Scientist: The target is large ribosomal subunit protein bL21 from candidate phyla bacteria: MFAVIESKGFQYVVTKGQKIKIPAIIAEKGKEVEFDKVLMIKDNGKTLVGKPYVEGAKVKGIVKECGRFPKIVVFKFIRKEKYRRKRGHHQAFCEVEITSIQR

The starting design is a 92-residue minibinder: GPSEYEEFEFTWADHLEAFERRFDPNTPLFANLVATFLKKDLAKSPYVTDEQRRFIDRLYDKYGDRNVQEPLSRREMRRIKRTIARVDRLEQ

Predicted structure:
Amino acid sequence: MFAVIESKGFQYVVTKGQKIKIPAIIAEKGKEVEFDKVLMIKDNGKTLVGKPYVEGAKVKGIVKECGRFPKIVVFKFIRKEKYRRKRGHHQAFCEVEITSIQR
Amino acid sequence: GPSEYEEFEFTWADHLEAFERRFDPNTPLFANLVATFLKKDLAKSPYVTDEQRRFIDRLYDKYGDRNVQEPLSRREMRRIKRTIARVDRLEQ
Repeated sequence: MFAVIESKGFQYVVTKGQKIKIPAIIAEKGKEVEFDKVLMIKDNGKTLVGKPYVEGAKVKGIVKECGRFPKIVVFKFIRKEKYRRKRGHHQAFCEVEITSIQR
Repeated sequence: GPSEYEEFEFTWADHLEAFERRFDPNTPLFANLVATFLKKDLAKSPYVTDEQRRFIDRLYDKYGDRNVQEPLSRREMRRIKRTIARVDRLEQ
């Protein structure tokens, strides 16, 4: 059994026990999270396809880690060209382990 | 519930067609979806040969539970479809 879920504008193919990284802080480490935007489920020869979501389907996971993606800073002294240094924040993420896929 | 999510079909090709209908085949998401389908479901069929299983394993290593950044190639997709068609024939 596996599913396609949507969270924070991104989609993930998930199976039980798989880890995914979501580019947001969605809960503290160790907390259970629930994904109700399930686009598809494949279950033992049966495929359920959502329009856009499979009703009543839920995918659960547990937050294993939270962190930030590395900041990429490229800074060169280019005297004849004004190059604005990109000032981005470090993008936060949660790593979530999928614990169940339910329909 | 709506019948459109309850009625999906029973050949391996039918499942691939359902994926192609719901998702854009030219995306890394689709590559991940198909690689997962082959590894977790198709590979359990007794009609999958050892060579085909090695191919499925390589696809899953490349596209599986990673952040893939490229779609399936045309060559990969053709081989996937041939593999599925053969397994479907043997299972009917």

Where do they meet?

Colleague: Mostly on the target's strands. Target F2, V4, V13, L39 and M40 form a hydrophobic patch, and the lysine-rich stretch from K42 to E55 supplies further strand and loop contacts. The binder faces them with its first and second helices and its N-terminal segment. All the structures and effects here are computed predictions, not measurements.

Scientist: The first round is D41F, in the binder's second helix. What happens?

Colleague: It is expected to hurt badly. D41 forms a salt bridge with target K42, and with phenylalanine the binder has no reliable predicted placement. A neutral ring cannot pair with the lysine's charge, which probably explains the loss.

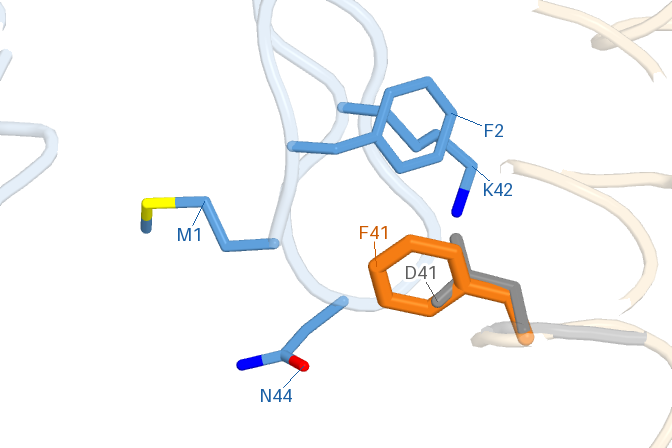
D41F overlaid on the earlier pose, with the old side chain gray, the new one orange and target residues, including F2 and K42, blue. These views use one predicted model apiece and draw its polar contacts as dashes; a bond that most other predictions lack is treated as absent in the text.

Scientist: What about L33F in the same helix?

Colleague: That is also expected to hurt greatly. L33 rests against target F2 and M40, while the variant cannot be placed with confidence. Phenylalanine is hydrophobic too, but may be too bulky and rigid for this space.

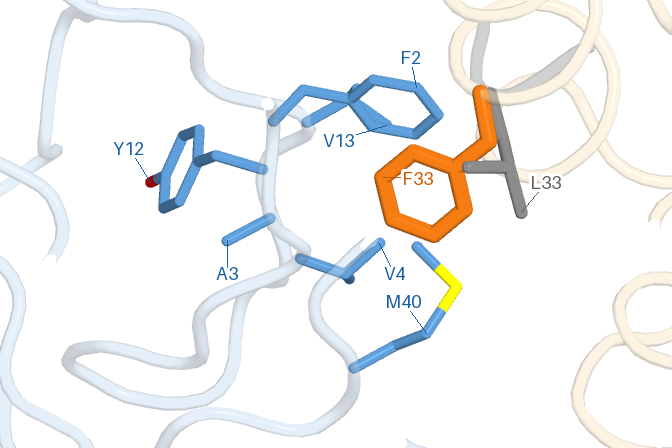
L33F overlaid on the earlier pose, near target F2, V4, V13 and M40.

Scientist: And E7V, in the binder's first strand?

Colleague: It is expected to help, and the variant becomes the best design so far. E7 has no consistent partner, whereas V7 touches target K46. Binder L33 also gains target V4, while binder K40 loses target T15. Valine favors strands, so it may steady this segment as well as add packing.

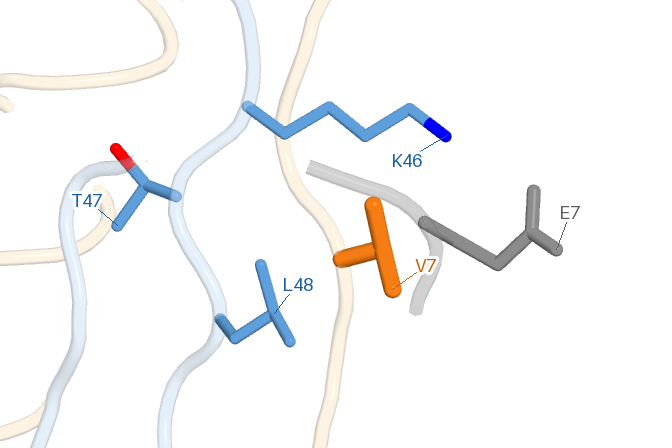
E7V beside target K46, T47 and L48.

Scientist: With V7 carried forward, what does N32Q do in the second helix?

Colleague: Little change is expected, so N32 stays. Both amides lie against target V13, and the extra length seems to offer nothing.

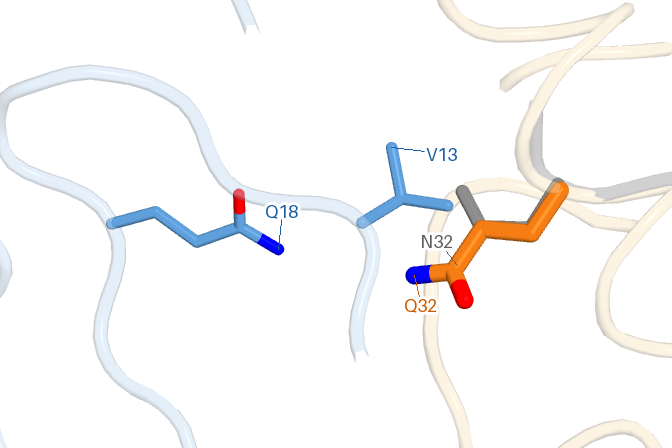
N32Q with target V13 and Q18.

Scientist: How does F37V fare, further along that helix?

Colleague: It is expected to hurt a great deal. F37 contacts target F2 and K42, but valine reaches only K42. Neighboring contacts rearrange: binder L33 trades target F2 for V13, and binder K40 picks up F2. The large ring is probably needed to span this part of the site.

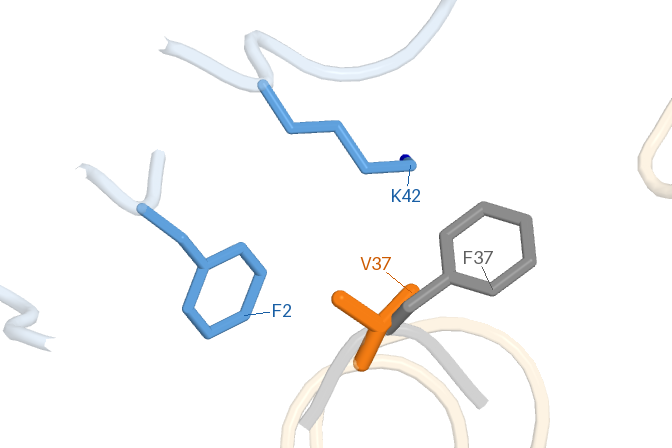
F37V with target F2 and K42.

Scientist: Back in the strand, what about F8V?

Colleague: This mutation is expected to help, and it joins V7 in the best design so far. Position 8 keeps its backbone hydrogen bond with target T47 but gives up its packing against target V49, while binder V7 gains target L48. A smaller, strand-favoring residue may let the two strands lie together more comfortably.

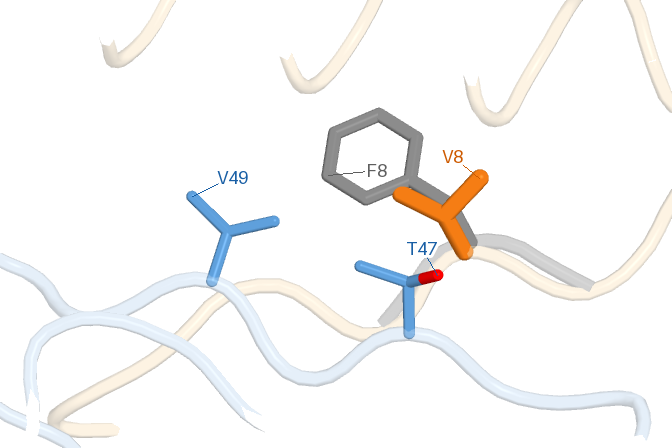
F8V beside target T47 and V49.

Scientist: What does H15M do in the first helix?

Colleague: It is expected to hurt severely. H15 nestles against target K42, K46 and T47 and hydrogen-bonds to T47. Methionine yields no dependable complex, plausibly because a flexible, nonpolar chain replaces neither the compact ring nor its hydrogen bond.

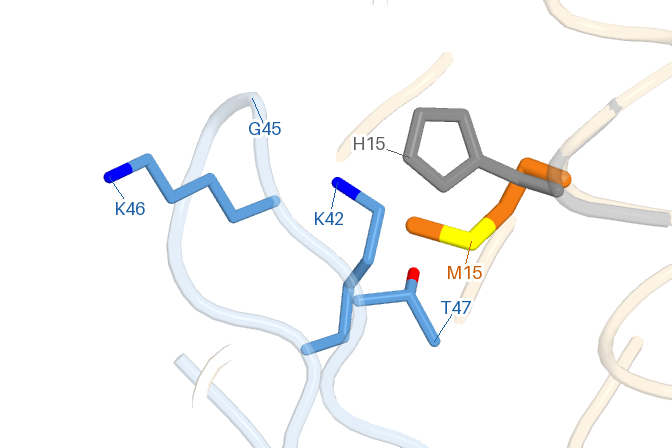
H15M overlaid on the earlier pose, near target K42, K46 and T47.

Scientist: And F19Y, one turn along?

Colleague: That is expected to hurt heavily. F19 sits against target M40, and with tyrosine the binder's position becomes uncertain. The only addition is a hydroxyl, which may lack room or a polar partner there.

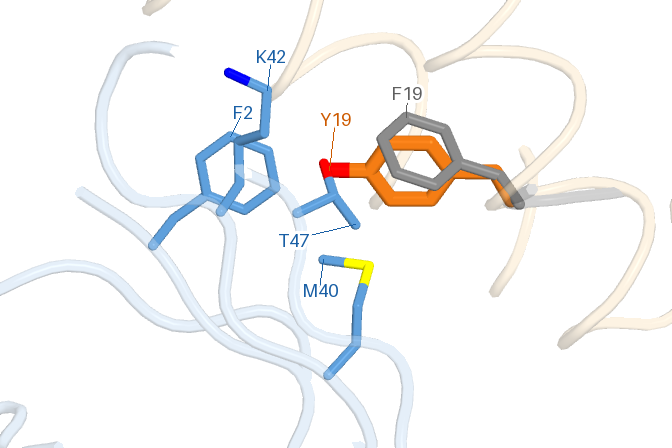
F19Y overlaid on the earlier pose, near target F2, M40, K42 and T47.

Scientist: What about F37Y in the second helix?

Colleague: It too is expected to hurt greatly. Tyrosine keeps phenylalanine's contacts with target F2 and K42, so those alone don't explain it. The binder does shift on the target, perhaps to accommodate the hydroxyl. Together with F37V, this suggests a preference for a large, wholly nonpolar ring.

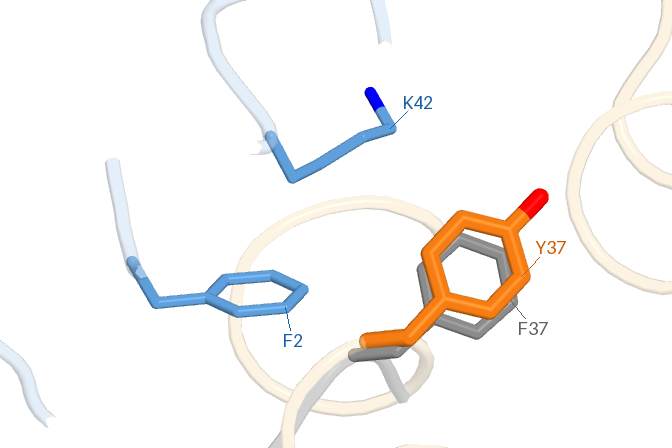
F37Y with target F2 and K42.

Scientist: How about E9T, in the loop after the binder's strand?

Colleague: It is expected to make no real difference, and E9 is retained. Either side chain leans on target K46, so the contact apparently doesn't require a negative charge in this design.

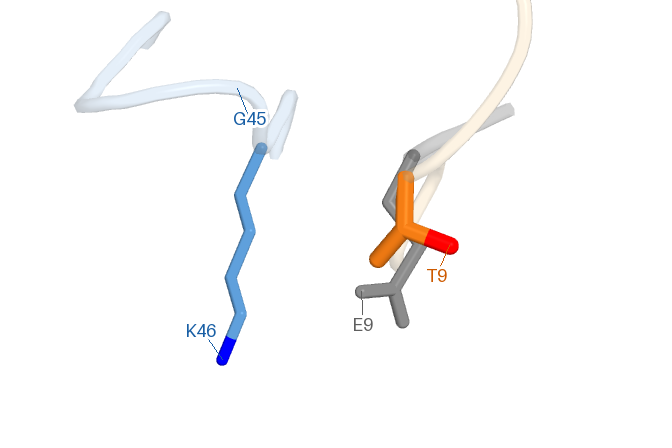
E9T beside target G45 and K46.

Scientist: What comes of K40E in the second helix?

Colleague: It is expected to hurt badly. K40 only grazes target F2 and T15, yet the glutamate variant has no reliable placement. Such light contacts don't account for the effect, though reversing the charge beside binder D41 might upset the local electrostatics.

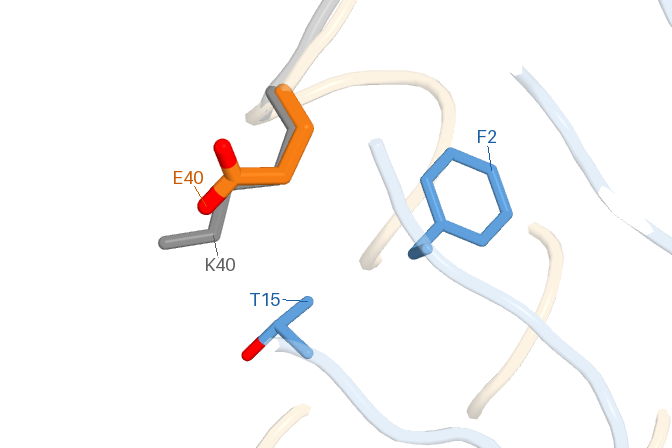
K40E overlaid on the earlier pose, near target F2 and T15.

Scientist: The next round is A18L, in the first helix. How does it compare?

Colleague: It is expected to hurt, so A18 stays. Alanine just brushes target V49, while leucine presses against target T47 and V49. But the backbone hydrogen bond from binder V8 to target T47 disappears, and the one to target V49 passes from binder E6 to Y5. That tyrosine also swaps its packing partner from target V54 to V49. The added bulk seems to gain contact at the expense of strand pairing.

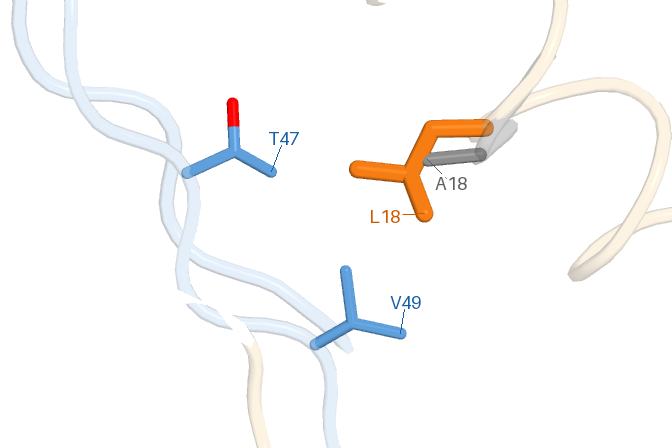
A18L with target T47 and V49.

Scientist: And F19L next door?

Colleague: This is expected to hurt severely. In place of F19's contact with target M40, there is no trustworthy arrangement at all. Since both leucine and tyrosine fare poorly, the position probably depends on phenylalanine's shape as well as its hydrophobicity.

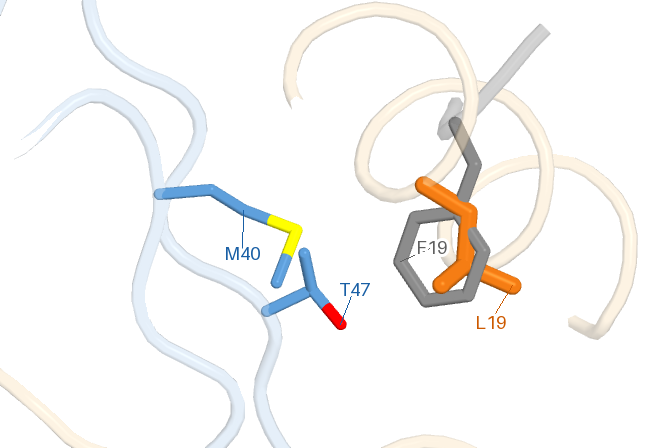
F19L overlaid on the earlier pose, near target M40 and T47.

Scientist: What does E4G do, in the loop before the binder's strand?

Colleague: It is expected to help, and G4 is added to the best design so far. E4 makes a backbone hydrogen bond with target K51, but its side chain lies against target E55, bringing like charges together. Glycine keeps the bond and drops that contact, presumably relieving repulsion.

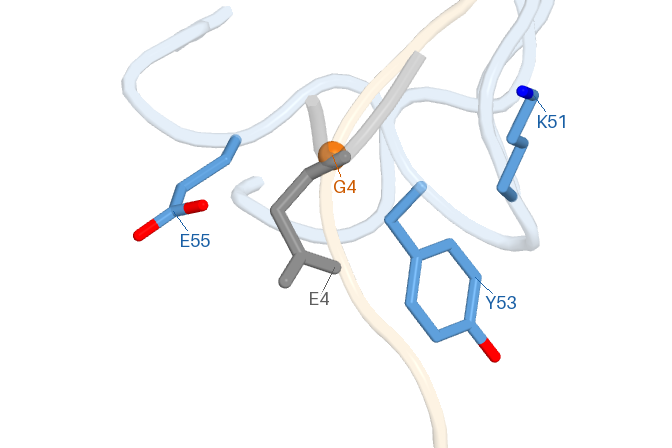
E4G with target K51, Y53 and E55.

Scientist: What about H15Y in the first helix?

Colleague: That is expected to hurt a great deal. Histidine fits against target K42, K46 and T47, hydrogen-bonding to T47, whereas tyrosine leaves the complex poorly defined. With methionine also disfavored, I infer that this spot suits a small ring with well-placed polar atoms.

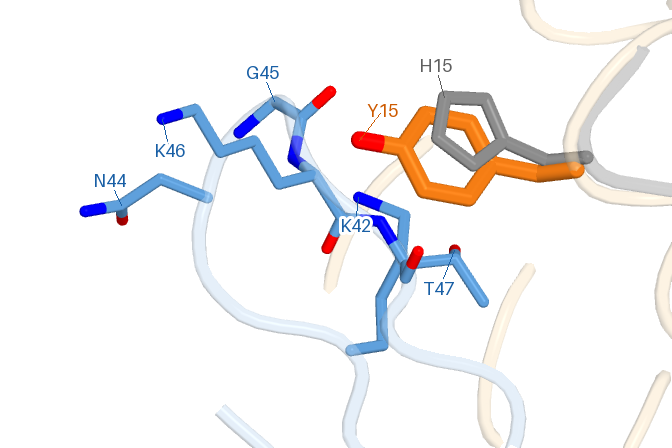
H15Y overlaid on the earlier pose, near target K42, G45, K46 and T47.

Scientist: And L33K in the second helix?

Colleague: It is expected to hurt heavily. L33 now touches target F2, V4 and M40, and the lysine variant cannot be positioned reliably. Burying a charge there would be costly. Taken with L33F, the position seems to need a nonpolar side chain of moderate size.

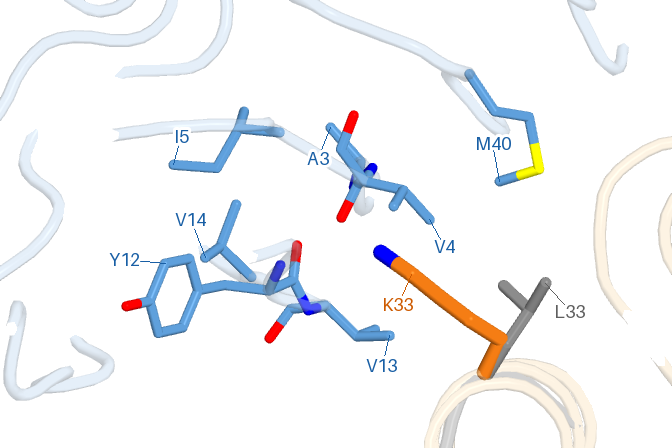
L33K overlaid on the earlier pose, near target V4, V13 and M40.

Scientist: How does F10G fare, in the loop after the strand?

Colleague: It is expected to help, and is kept. F10 has no lasting contact, and glycine only skims target G45. Elsewhere, binder E9 gains a salt bridge with target K46 and binder F19 reaches target T47, while binder H15 and D41 lose packing against target T47 and K42, respectively. The benefit may be indirect, with a more flexible loop letting its neighbors settle.

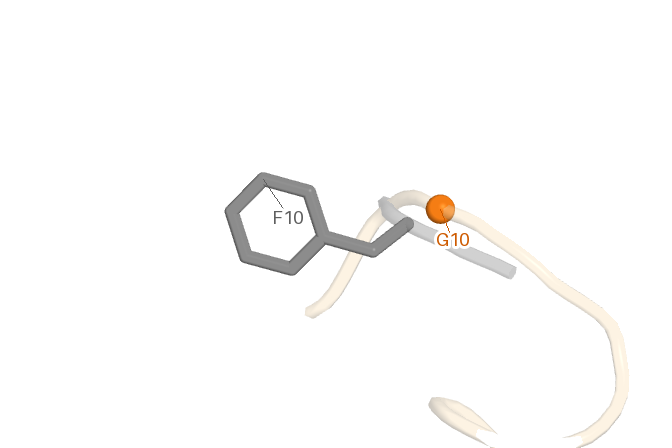
F10G, with no target residue near enough to be drawn.

Scientist: Which design is best overall?

Colleague: The one carrying E4G/E7V/F8V/F10G. Together these mutations are expected to help greatly relative to the start, and the interface is predicted with confidence. Its sequence is: GPSGYEVVEGTWADHLEAFERRFDPNTPLFANLVATFLKKDLAKSPYVTDEQRRFIDRLYDKYGDRNVQEPLSRREMRRIKRTIARVDRLEQ

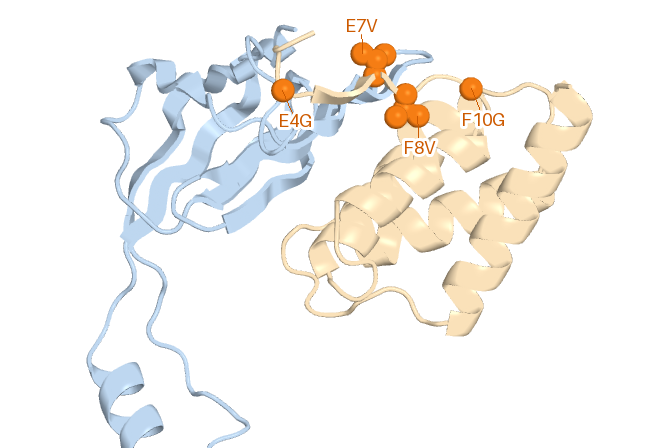
The final complex, with the target pale blue, the binder pale orange and E4G/E7V/F8V/F10G marked by orange spheres.

Scientist: So what does this target want from a binder?

Colleague: The predictions favor a closely fitted cover for the hydrophobic patch: binder F19 on target M40, L33 on target F2 and M40, and F37 on target F2 and K42. That means plain phenyl rings at 19 and 37, avoiding hydroxyls or smaller replacements, and leucine at 33, avoiding a ring or a charge. They also favor histidine at 15, hydrogen-bonded to target G45 and T47, and aspartate at 41, paired with target K42. Binder R22, F23, L29 and T36 add contacts, though no mutation tests them.

Along the target's strand, they favor backbone pairing from binder G4, E6 and V8 to target K51, V49 and T47, respectively, with valines at 7 and 8 and flanking glycines at 4 and 10. Binder positions 9 and 32 tolerate the polar swaps tried. The predictions disfavor an acidic side chain beside target E55, charge reversal at binder position 40, and bulk at 18 that disturbs the paired strands.